# Mutating a minibinder against a winged helix regulator

A tyrosine projects from a helix of the target, offering a binder both an aromatic face to lean on and a hydroxyl to hydrogen-bond with. Small hydrophobic residues lie to one side of it and several arginines to the other. The target is a winged helix family transcriptional regulator from Burkholderiales, possibly a single domain of it, and the binder is a 92-residue minibinder.

Target sequence: MTDGALKVDFENQRVTVDGRPVDLTPLEWRVVERLAHESGRAVARSEIAQLIGGDAGAASDNAVAVHLYNLRRKLGRHAIETIRGRGFRIRL

Starting binder sequence: YKFVKKVLESRGFSVSFEKLSDGTLKVTISGDLSKLSKKEIDKKFAKIEKKFEKKLKKLKGQKRQNLKIILARFALHFDENGAGTLEIFLPQ

This is the structural model for those sequences.
């Protein structure tokens, strides 16, 4: 079940998996930062959608899934958990 | 969308496509991974993702975007608990 040791460094805006830096886009970092800030708690889908959509408004369910898929590809498949009825949670 | 059916149905999922009157394509994916171990699930997803990613490299435009959405929605939905029915609505 372990996707590797995921570490988030807020001060340096850096993420590592098993000690290796992971390249994130600015938008990907914002999503990871928000999830990591609430470590142990689910962040609502609507909140993630708003982060992704920015000034354009909340992103669609399809867009949210694509962004989370891309993040999971970079961070490990189980790094971001879907909590049914609650939202998404990062596993640190 | 013979590719999606071929890849997923050979791996135990049911897939159907329905073109709605407004031109929207409805994709329905059902499956039950509850009998599989975590290791078996990880292997199954890895194979599916590899096939989809290879196909995505050959596609452009709306077809590529739609396939990416299908992959992303599938991965997000079934990674969590392994069972249920997913409905995806795609533009044409």
């Amino acid at each position: 079940m372990t996707d590797g040791a995921l570490k988030v460094d807020f001060e340096n805006q850096r993420v590592t998996v098993d000690g290796r830096p992971v390249d994130l886009t600015p938008l990907e970092w914002r999503v990871v930062e928000r999830l990591a800030h609430e470590s142990g708690r689910a962040v609502a889908r609507s909140e993630i959608a708003q982060l992704i959509g920015g000034d354009a408004g909340a992103a669609s369910d399809n867009a949210v899934a694509v962004h989370l898929y891309n993040l999971r590809r970079k961070l490990g498949r189980h790094a971001i958990e879907t909590i049914r009825g609650r939202g998404f949670r990062i596993r640190l | 969308y013979k590719f999606v059916k071929k890849v997923l149905e050979s791996r135990g999922f049911s897939v159907s496509f329905e073109k709605l009157s407004d031109g929207t394509l409805k994709v329905t994916i059902s499956g039950d991974l509850s009998k599989l171990s975590k290791k078996e699930i990880d292997k199954k997803f890895a194979k599916i993702e590899k096939k989809f990613e290879k196909k995505l490299k050959k596609l452009k435009g709306q077809k590529r975007q739609n396939l990416k959405i299908i992959l992303a929605r599938f991965a997000l939905h079934f990674d969590e608990n392994g069972a249920g029915t997913l409905e995806i609505f795609l533009p044409q």

All structures and changes in binding described here are computed, and none has been checked by measurement.

The starting binder lays helix 3 across target N62, A65, V66 and the tyrosine, Y69, while helix 2 reaches target Y69, R73 and R77. Each trial mutates the template, meaning the best design so far. Mutations always belong to the binder. Both chains have an arginine at position 73, so watch which is meant.

## Trial 1: A75I/D79E/F89I

On binder helix 3, A75 only grazes target Y69, and D79 hardly reaches target R72. Binder F89, on strand 3, has a backbone hydrogen bond with target N62.

The combination is predicted to improve binding and becomes the template. I75 now rests against target Y69. E79 forms a salt bridge with target R72, lies against and hydrogen-bonds to target T82, and makes a backbone hydrogen bond with target R84. I89 keeps its backbone bond. The longer acid's reach is a plausible cause, though this trial cannot divide the credit.

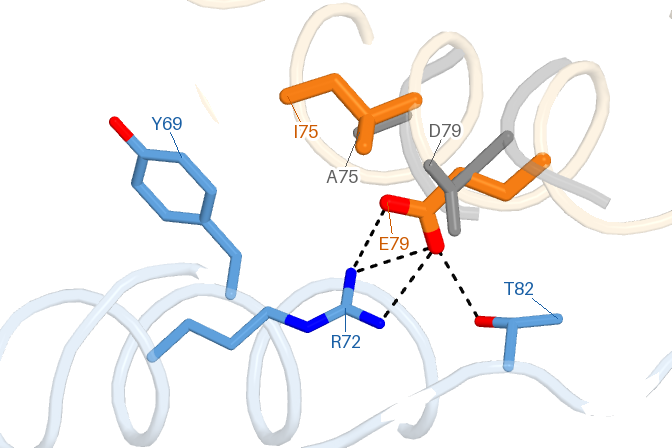
D79E and A75I near target Y69, R72 and T82, with the old binder laid onto the new pose, old side chains in gray, new ones in orange and target residues in blue. Here and below, any dashes link polar atoms that lie close in one sampled model; only those that persist from model to model count as bonds in the text.

## Trial 2: I75D/E80L

Binder I75 leans on target Y69, while binder E80 pairs with target R45 and touches T82.

The modelled interaction gets weaker, so the template stands. D75 scarcely meets the tyrosine, and L80 contacts target T82 and R84 but has no salt bridge. Either the lost charge pair or the cost of placing a carboxylate beside an aromatic ring could be responsible.

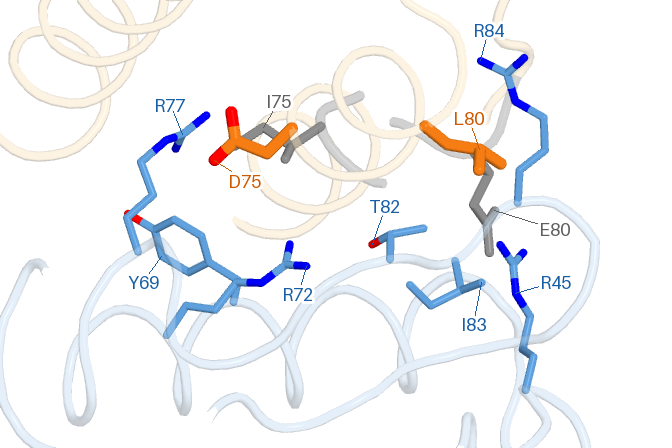
E80L and I75D among target residues including R45, Y69, T82 and R84.

## Trial 3: R73K/E79L/I88K

Binder R73 stretches over target D61, N62 and A65, hydrogen-bonding to N62. Binder E79 links target R72, T82 and R84, and binder I88 brushes target N62.

This set is computed to be unfavorable and is dropped. K73 retains only target A65, and L79 loses the glutamate's polar bonds. K88 hydrogen-bonds to target N62, but the backbone bond from binder I89 disappears. The losses at binder positions 73 and 79 probably outweigh the gains.

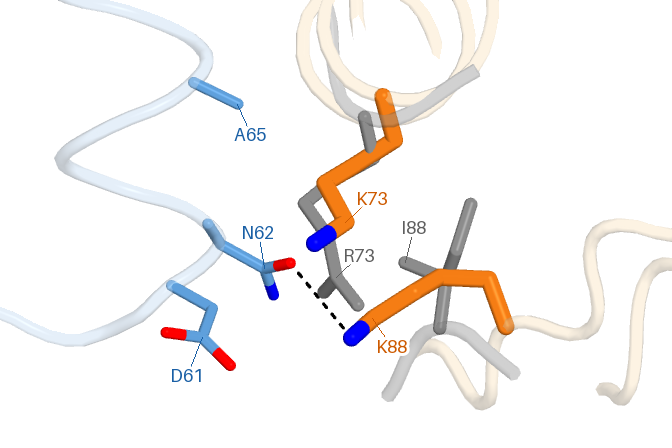
R73K and I88K beside target D61, N62 and A65.

## Trial 4: F45M/R73A

Binder F45, on helix 2, has only marginal contact with target R77 in this template. Binder R73 covers target D61, N62 and A65.

The pair is predicted to impair binding, and neither mutation is kept. M45 is as peripheral as the phenylalanine, while A73 just skims target A65. Removing the long arginine seems the likelier cause, even though binder E49 gains bonds to target Y69 and R73.

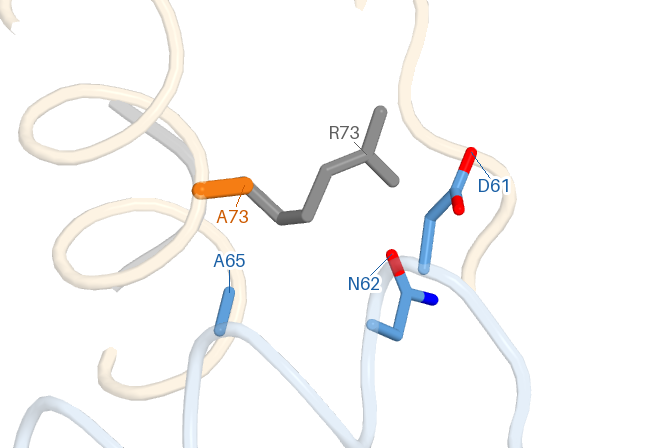
R73A with target D61, N62 and A65.

## Trial 5: A46V/R73N/N81D

Binder A46 sits at the fringe of target R77, and binder N81, in a loop, at the fringe of target R84. Binder R73 again starts from its place over target D61, N62 and A65.

The computed effect is unfavorable, leaving the template unchanged. V46 stays marginal, and D81 gains a salt bridge with target R84. N73 hydrogen-bonds to target N62 without the arginine's broader contact, and binder I75 and E79 lose some of their hold. The hydrogen bond alone may be a poor substitute for arginine.

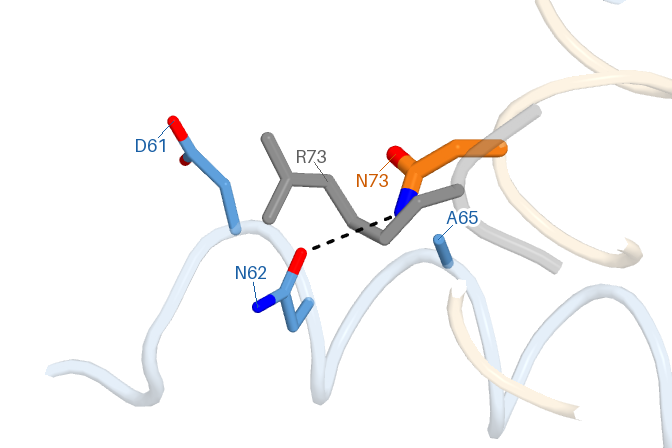
R73N facing target D61, N62 and A65.

## Trial 6: K2S/G82E

Binder K2, on helix 1, has no lasting target contact. Binder G82, in the loop after helix 3, only just reaches target R84.

Here the modelled interaction gets stronger, and both mutations enter the template. E82 lies along target R84 and forms a salt bridge with it, although binder E80 slips off target T82. Giving that arginine a side chain to rest against is the visible explanation, but K2S may also contribute.

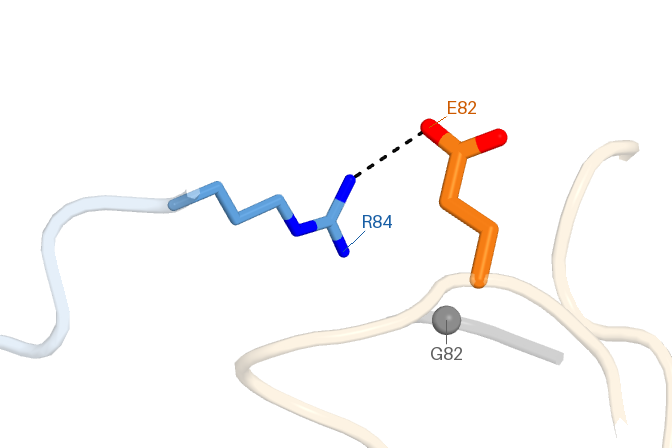
G82E next to target R84.

## Trial 7: E53L/E79D

From binder helix 2, E53 hydrogen-bonds to target Y69 and forms a close salt bridge with target R73. Binder E79 engages target R72, T82 and R84.

Predicted binding is impaired, and the pair is discarded. L53 makes only faint contact. D79 still holds target R72 and T82 but loses the backbone bond with R84, and binder I75 comes away from target Y69. Both the missing polar bonds from helix 2 and the shorter acid could matter.

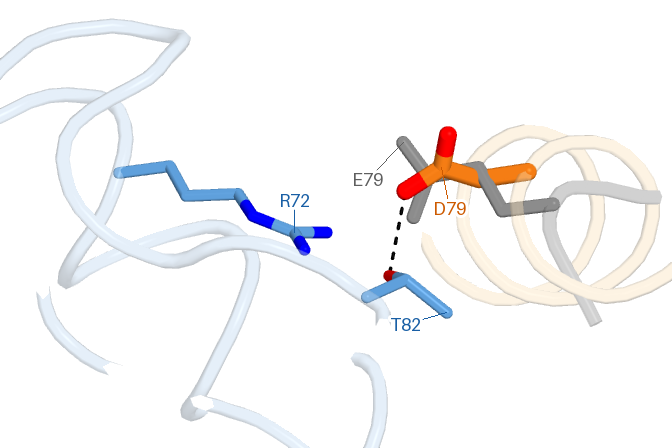
E79D with target R72 and T82.

## Trial 8: Q65V/L71M

Both positions are on binder helix 3, where Q65 grazes target V66 and L71 rests on target Y69.

The modelled interaction is essentially unchanged, and so is the template. V65 has no persistent contact, while M71 takes the leucine's place on the tyrosine. Either hydrophobic side chain seems able to cover this part of the ring.

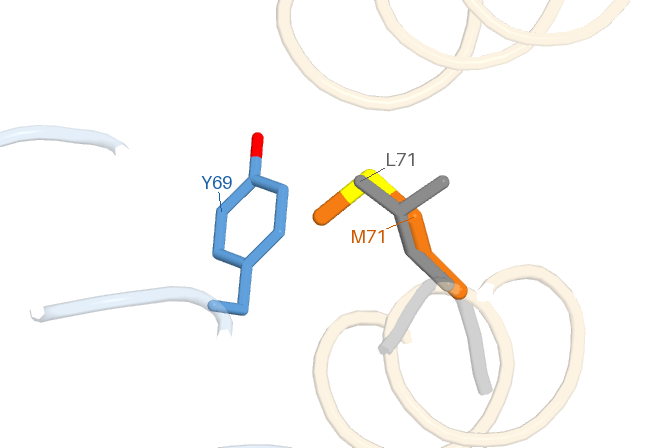
L71M beside target Y69.

## Trial 9: E49W/I89N

Binder E49 lies against target Y69 and pairs with target R77. Binder I89 has the backbone bond to target N62.

These mutations are computed to be about neutral and are not adopted. W49 spreads over target Y69, R72 and R77, and N89 preserves the backbone bond, which needs no particular side chain. Binder D42 gains bonds to target R77 and H78, while binder E53, K68 and I75 lose contacts. Gains and losses may simply cancel.

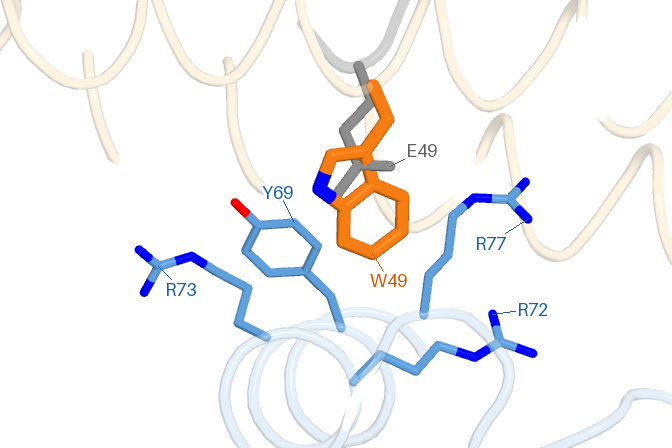
E49W among target Y69, R72, R73 and R77.

## Trial 10: Y1M

The binder's first residue, Y1, makes no sustained contact with the target.

The mutation is computed to be favorable and joins the template. M1 makes no sustained contact either, so the interface does not explain this result.

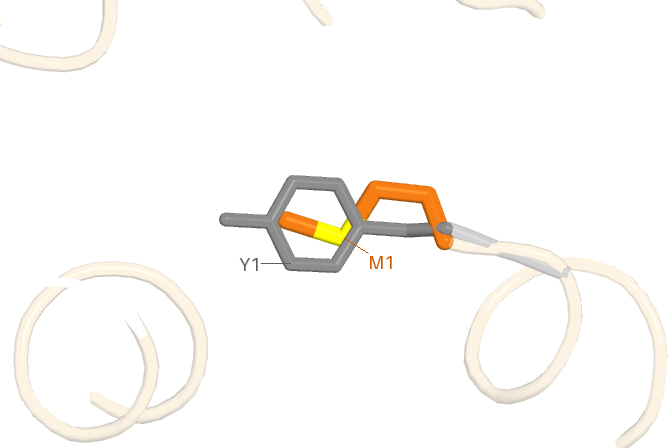
Y1M, with no target residue near enough to be drawn.

## Trial 11: I69R/L76E

Binder I69 touches target N62, and binder L76 occupies a hydrophobic patch formed by target A65, L68 and F88.

With these mutations the modelled interaction gets weaker, and the template is retained. R69 still touches target N62. E76 pairs with target R45 and keeps F88 but leaves A65 and L68, while binder E79 loses target T82. A new salt bridge probably cannot repay the loss of hydrophobic cover, though I69R is not separately tested.

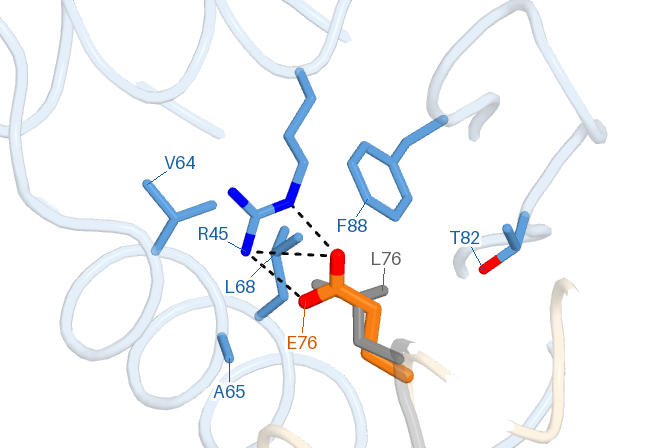
L76E with target residues including R45, A65, L68 and F88.

## Trial 12: A72L/L76F

Binder A72 nestles against target A65, V66 and Y69, one helical turn from binder L76 on target A65, L68 and F88.

Enlarging both is predicted to impair binding, so neither change is carried forward. L72 keeps the same neighbors, and F76 adds target Y69 and R72. However, binder E53 loses target R73, and binder K68 loses target V66. Extra bulk in the center may push the surrounding contacts apart.

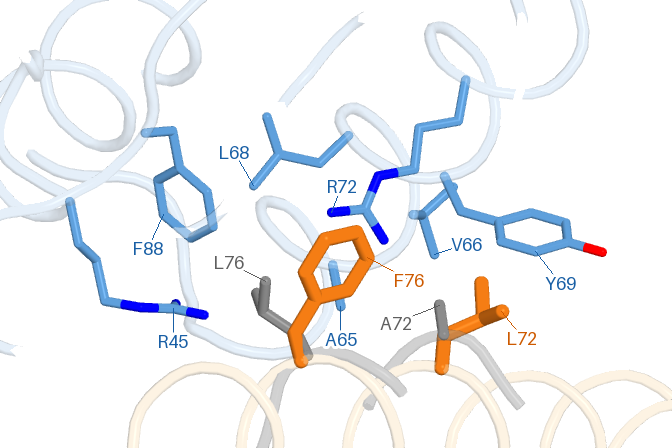
L76F and A72L near target A65, V66, L68, Y69, R72 and F88.

## Trial 13: L67A/E82L

Binder L67 has no regular target partner, while binder E82 lies along target R84 in a salt bridge.

Predicted binding hardly moves, and the template stays. A67 remains out of contact, and L82 still rests on the arginine. This suggests that contact with target R84 matters more here than the charge pair.

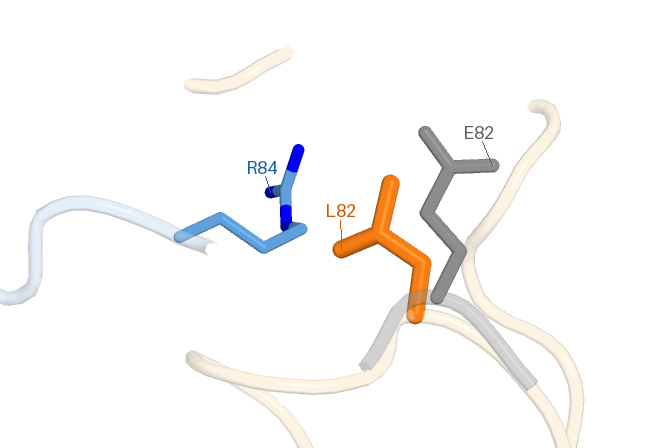
E82L alongside target R84.

## Trial 14: K68G/E80V

Binder K68 lies over target V66 and hydrogen-bonds to N70. Binder E80 pairs with target R45.

The result is computed to be unfavorable, and the variant is set aside. G68 keeps only a trace of contact, while V80 trades its salt bridge for contact with target T82 and R84. As in trial 2, losing the acid may be costly, but glycine also removes a side chain and tends to destabilize helices.

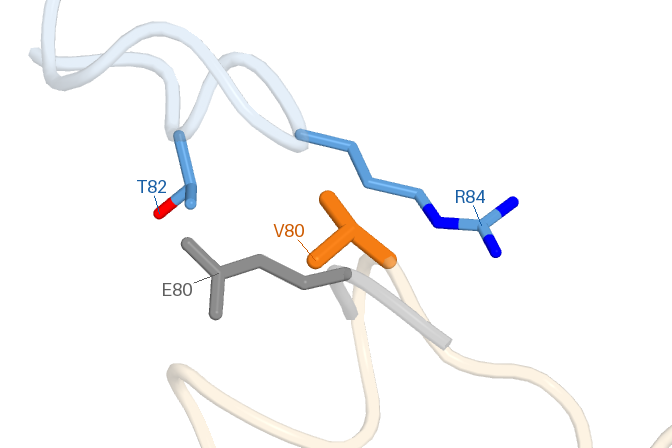
E80V near target T82 and R84, with the old binder superimposed on the new pose.

## Trial 15: S10P/L56M

Neither S10, on binder helix 1, nor L56, on helix 2, consistently touches the target.

The computed effect is neutral, so the template is kept. P10 stays out of contact, and M56 merely brushes target Y69, which fits an interface left much as it was.

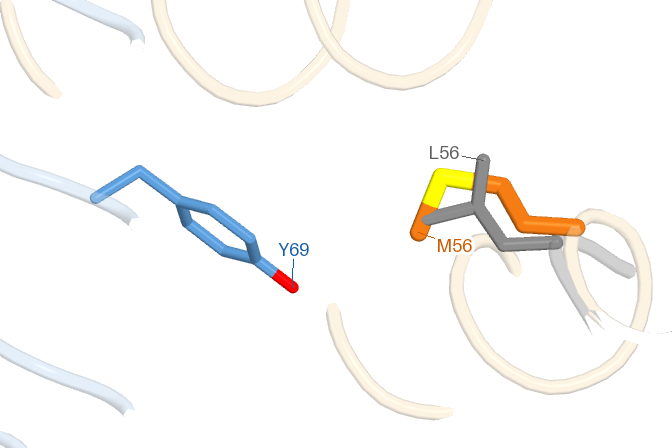
L56M near target Y69.

## Trial 16: D42Y/E53W/E79Q

Binder D42 lightly touches target R77 and H78. Binder E53 bonds to target Y69 and R73, and binder E79 to target R72, T82 and R84.

The modelled interaction gets much weaker, and none of the mutations is kept. Y42 meets target H78, and W53 contacts target Y69 and R73, still hydrogen-bonding to the tyrosine. Q79 retains only a hydrogen bond to target R72. Stripping acids from a surface that faces arginines is the likely cost.

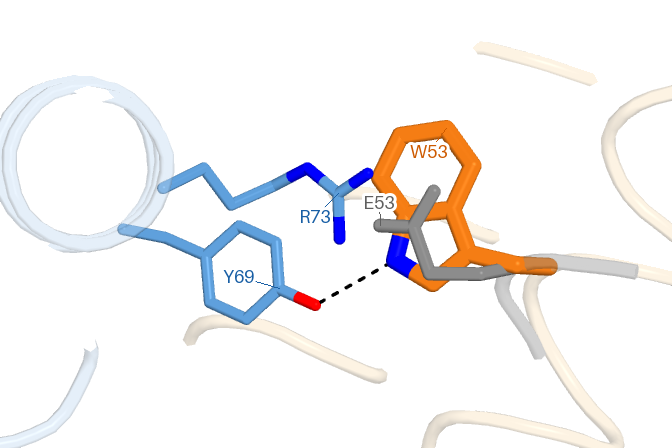
E53W with target Y69 and R73.

## Trial 17: K68L/F78Y/E82F

Binder K68 contacts target V66 and N70. Target R84 is grazed by binder F78 and salt-bridged by binder E82.

No appreciable change in binding is predicted, and the template holds. L68 gives up the hydrogen bond but covers target V66 and Y69. Y78 has no stable contact, and F82 lies against target R84. Nonpolar contact can apparently stand in for polar bonds at binder positions 68 and 82.

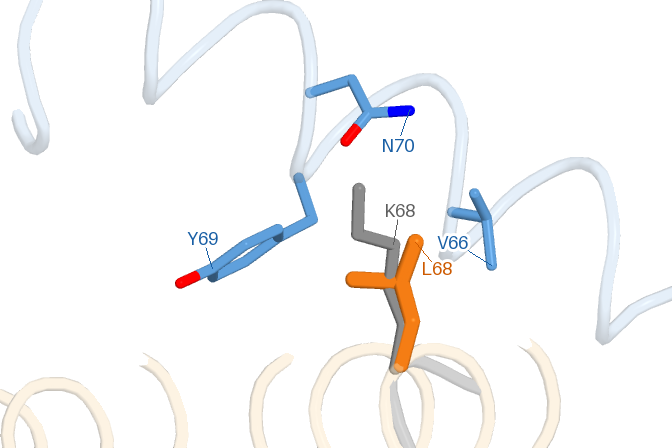
K68L beside target V66, Y69 and N70.

## Trial 18: I75V

Binder I75, which leans on target Y69, is shortened by one carbon.

The modelled interaction stays about the same, so isoleucine remains. V75 leaves the tyrosine and only skims target R72 and R77. That tyrosine contact therefore seems to contribute little, which hints that D79E matters more in trial 1.

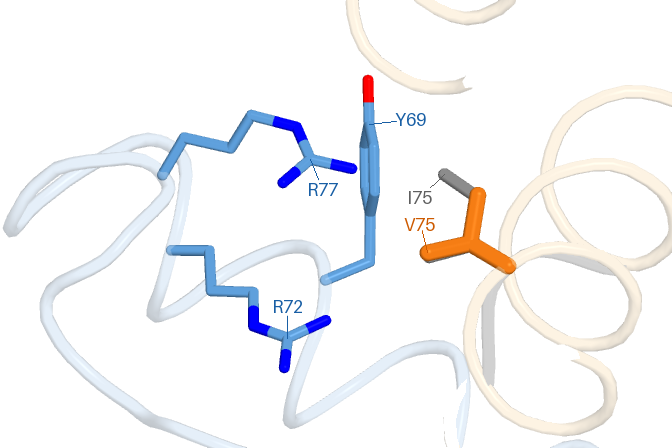
I75V with target Y69, R72 and R77.

## Trial 19: E79W

Binder E79, the partner of target R72, T82 and R84, is mutated on its own.

Tryptophan is predicted to impair binding severely and is not adopted. W79 lies against target R77 and H78 instead, and binder E82 also loses target R84. This trial isolates position 79, and suggests that a large ring cannot replace the glutamate's network of polar bonds.

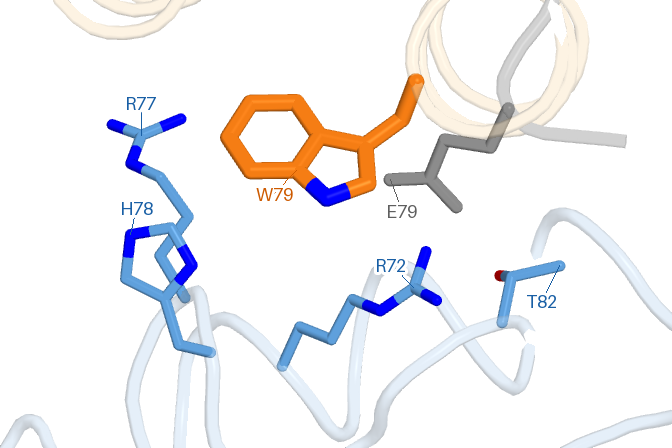
E79W among target R72, R77, H78 and T82.

## The final template

The best design is the template established in trial 10. It carries Y1M/K2S/A75I/D79E/G82E/F89I and is predicted to bind far better than the start, with a confidently modelled interface.

Final binder sequence: MSFVKKVLESRGFSVSFEKLSDGTLKVTISGDLSKLSKKEIDKKFAKIEKKFEKKLKKLKGQKRQNLKIILARFILHFEENEAGTLEIILPQ

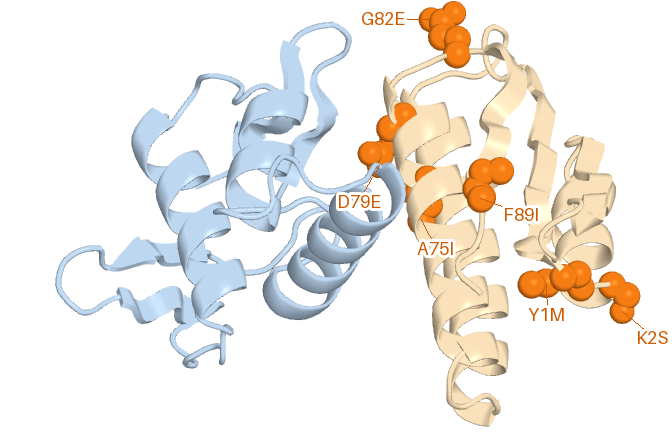
The whole final complex, with the target in pale blue, the binder in pale orange and side chains that differ from the start as orange spheres.

## What this target wants from a binder

The predictions favor a closely fitted hydrophobic center bordered by acids that meet the target's arginines. The clearest preference is glutamate at binder position 79, reaching target R72, T82 and R84. Binder E53 facing target Y69 and R73, binder E80 facing target R45, and binder R73 lying over target D61, N62 and A65 also appear favored, although each is replaced only alongside other mutations.

In the center, the models favor a small residue at binder position 72, leucine at 76 against target A65, L68 and F88, and leucine or methionine at 71 against target Y69. Other binder positions allow more freedom: isoleucine or valine at 75, lysine or leucine at 68, and glutamate or tryptophan at 49. Position 82 accepts varied side chains that reach target R84, and position 89 works through a backbone bond.

The predictions argue against removing the acids at binder positions 53, 79 and 80, and especially against tryptophan at 79. With less certainty, because the mutations come in groups, they also disfavor shortening binder R73, putting acids at 75 or 76, enlarging 72 and 76 together, and placing glycine at 68.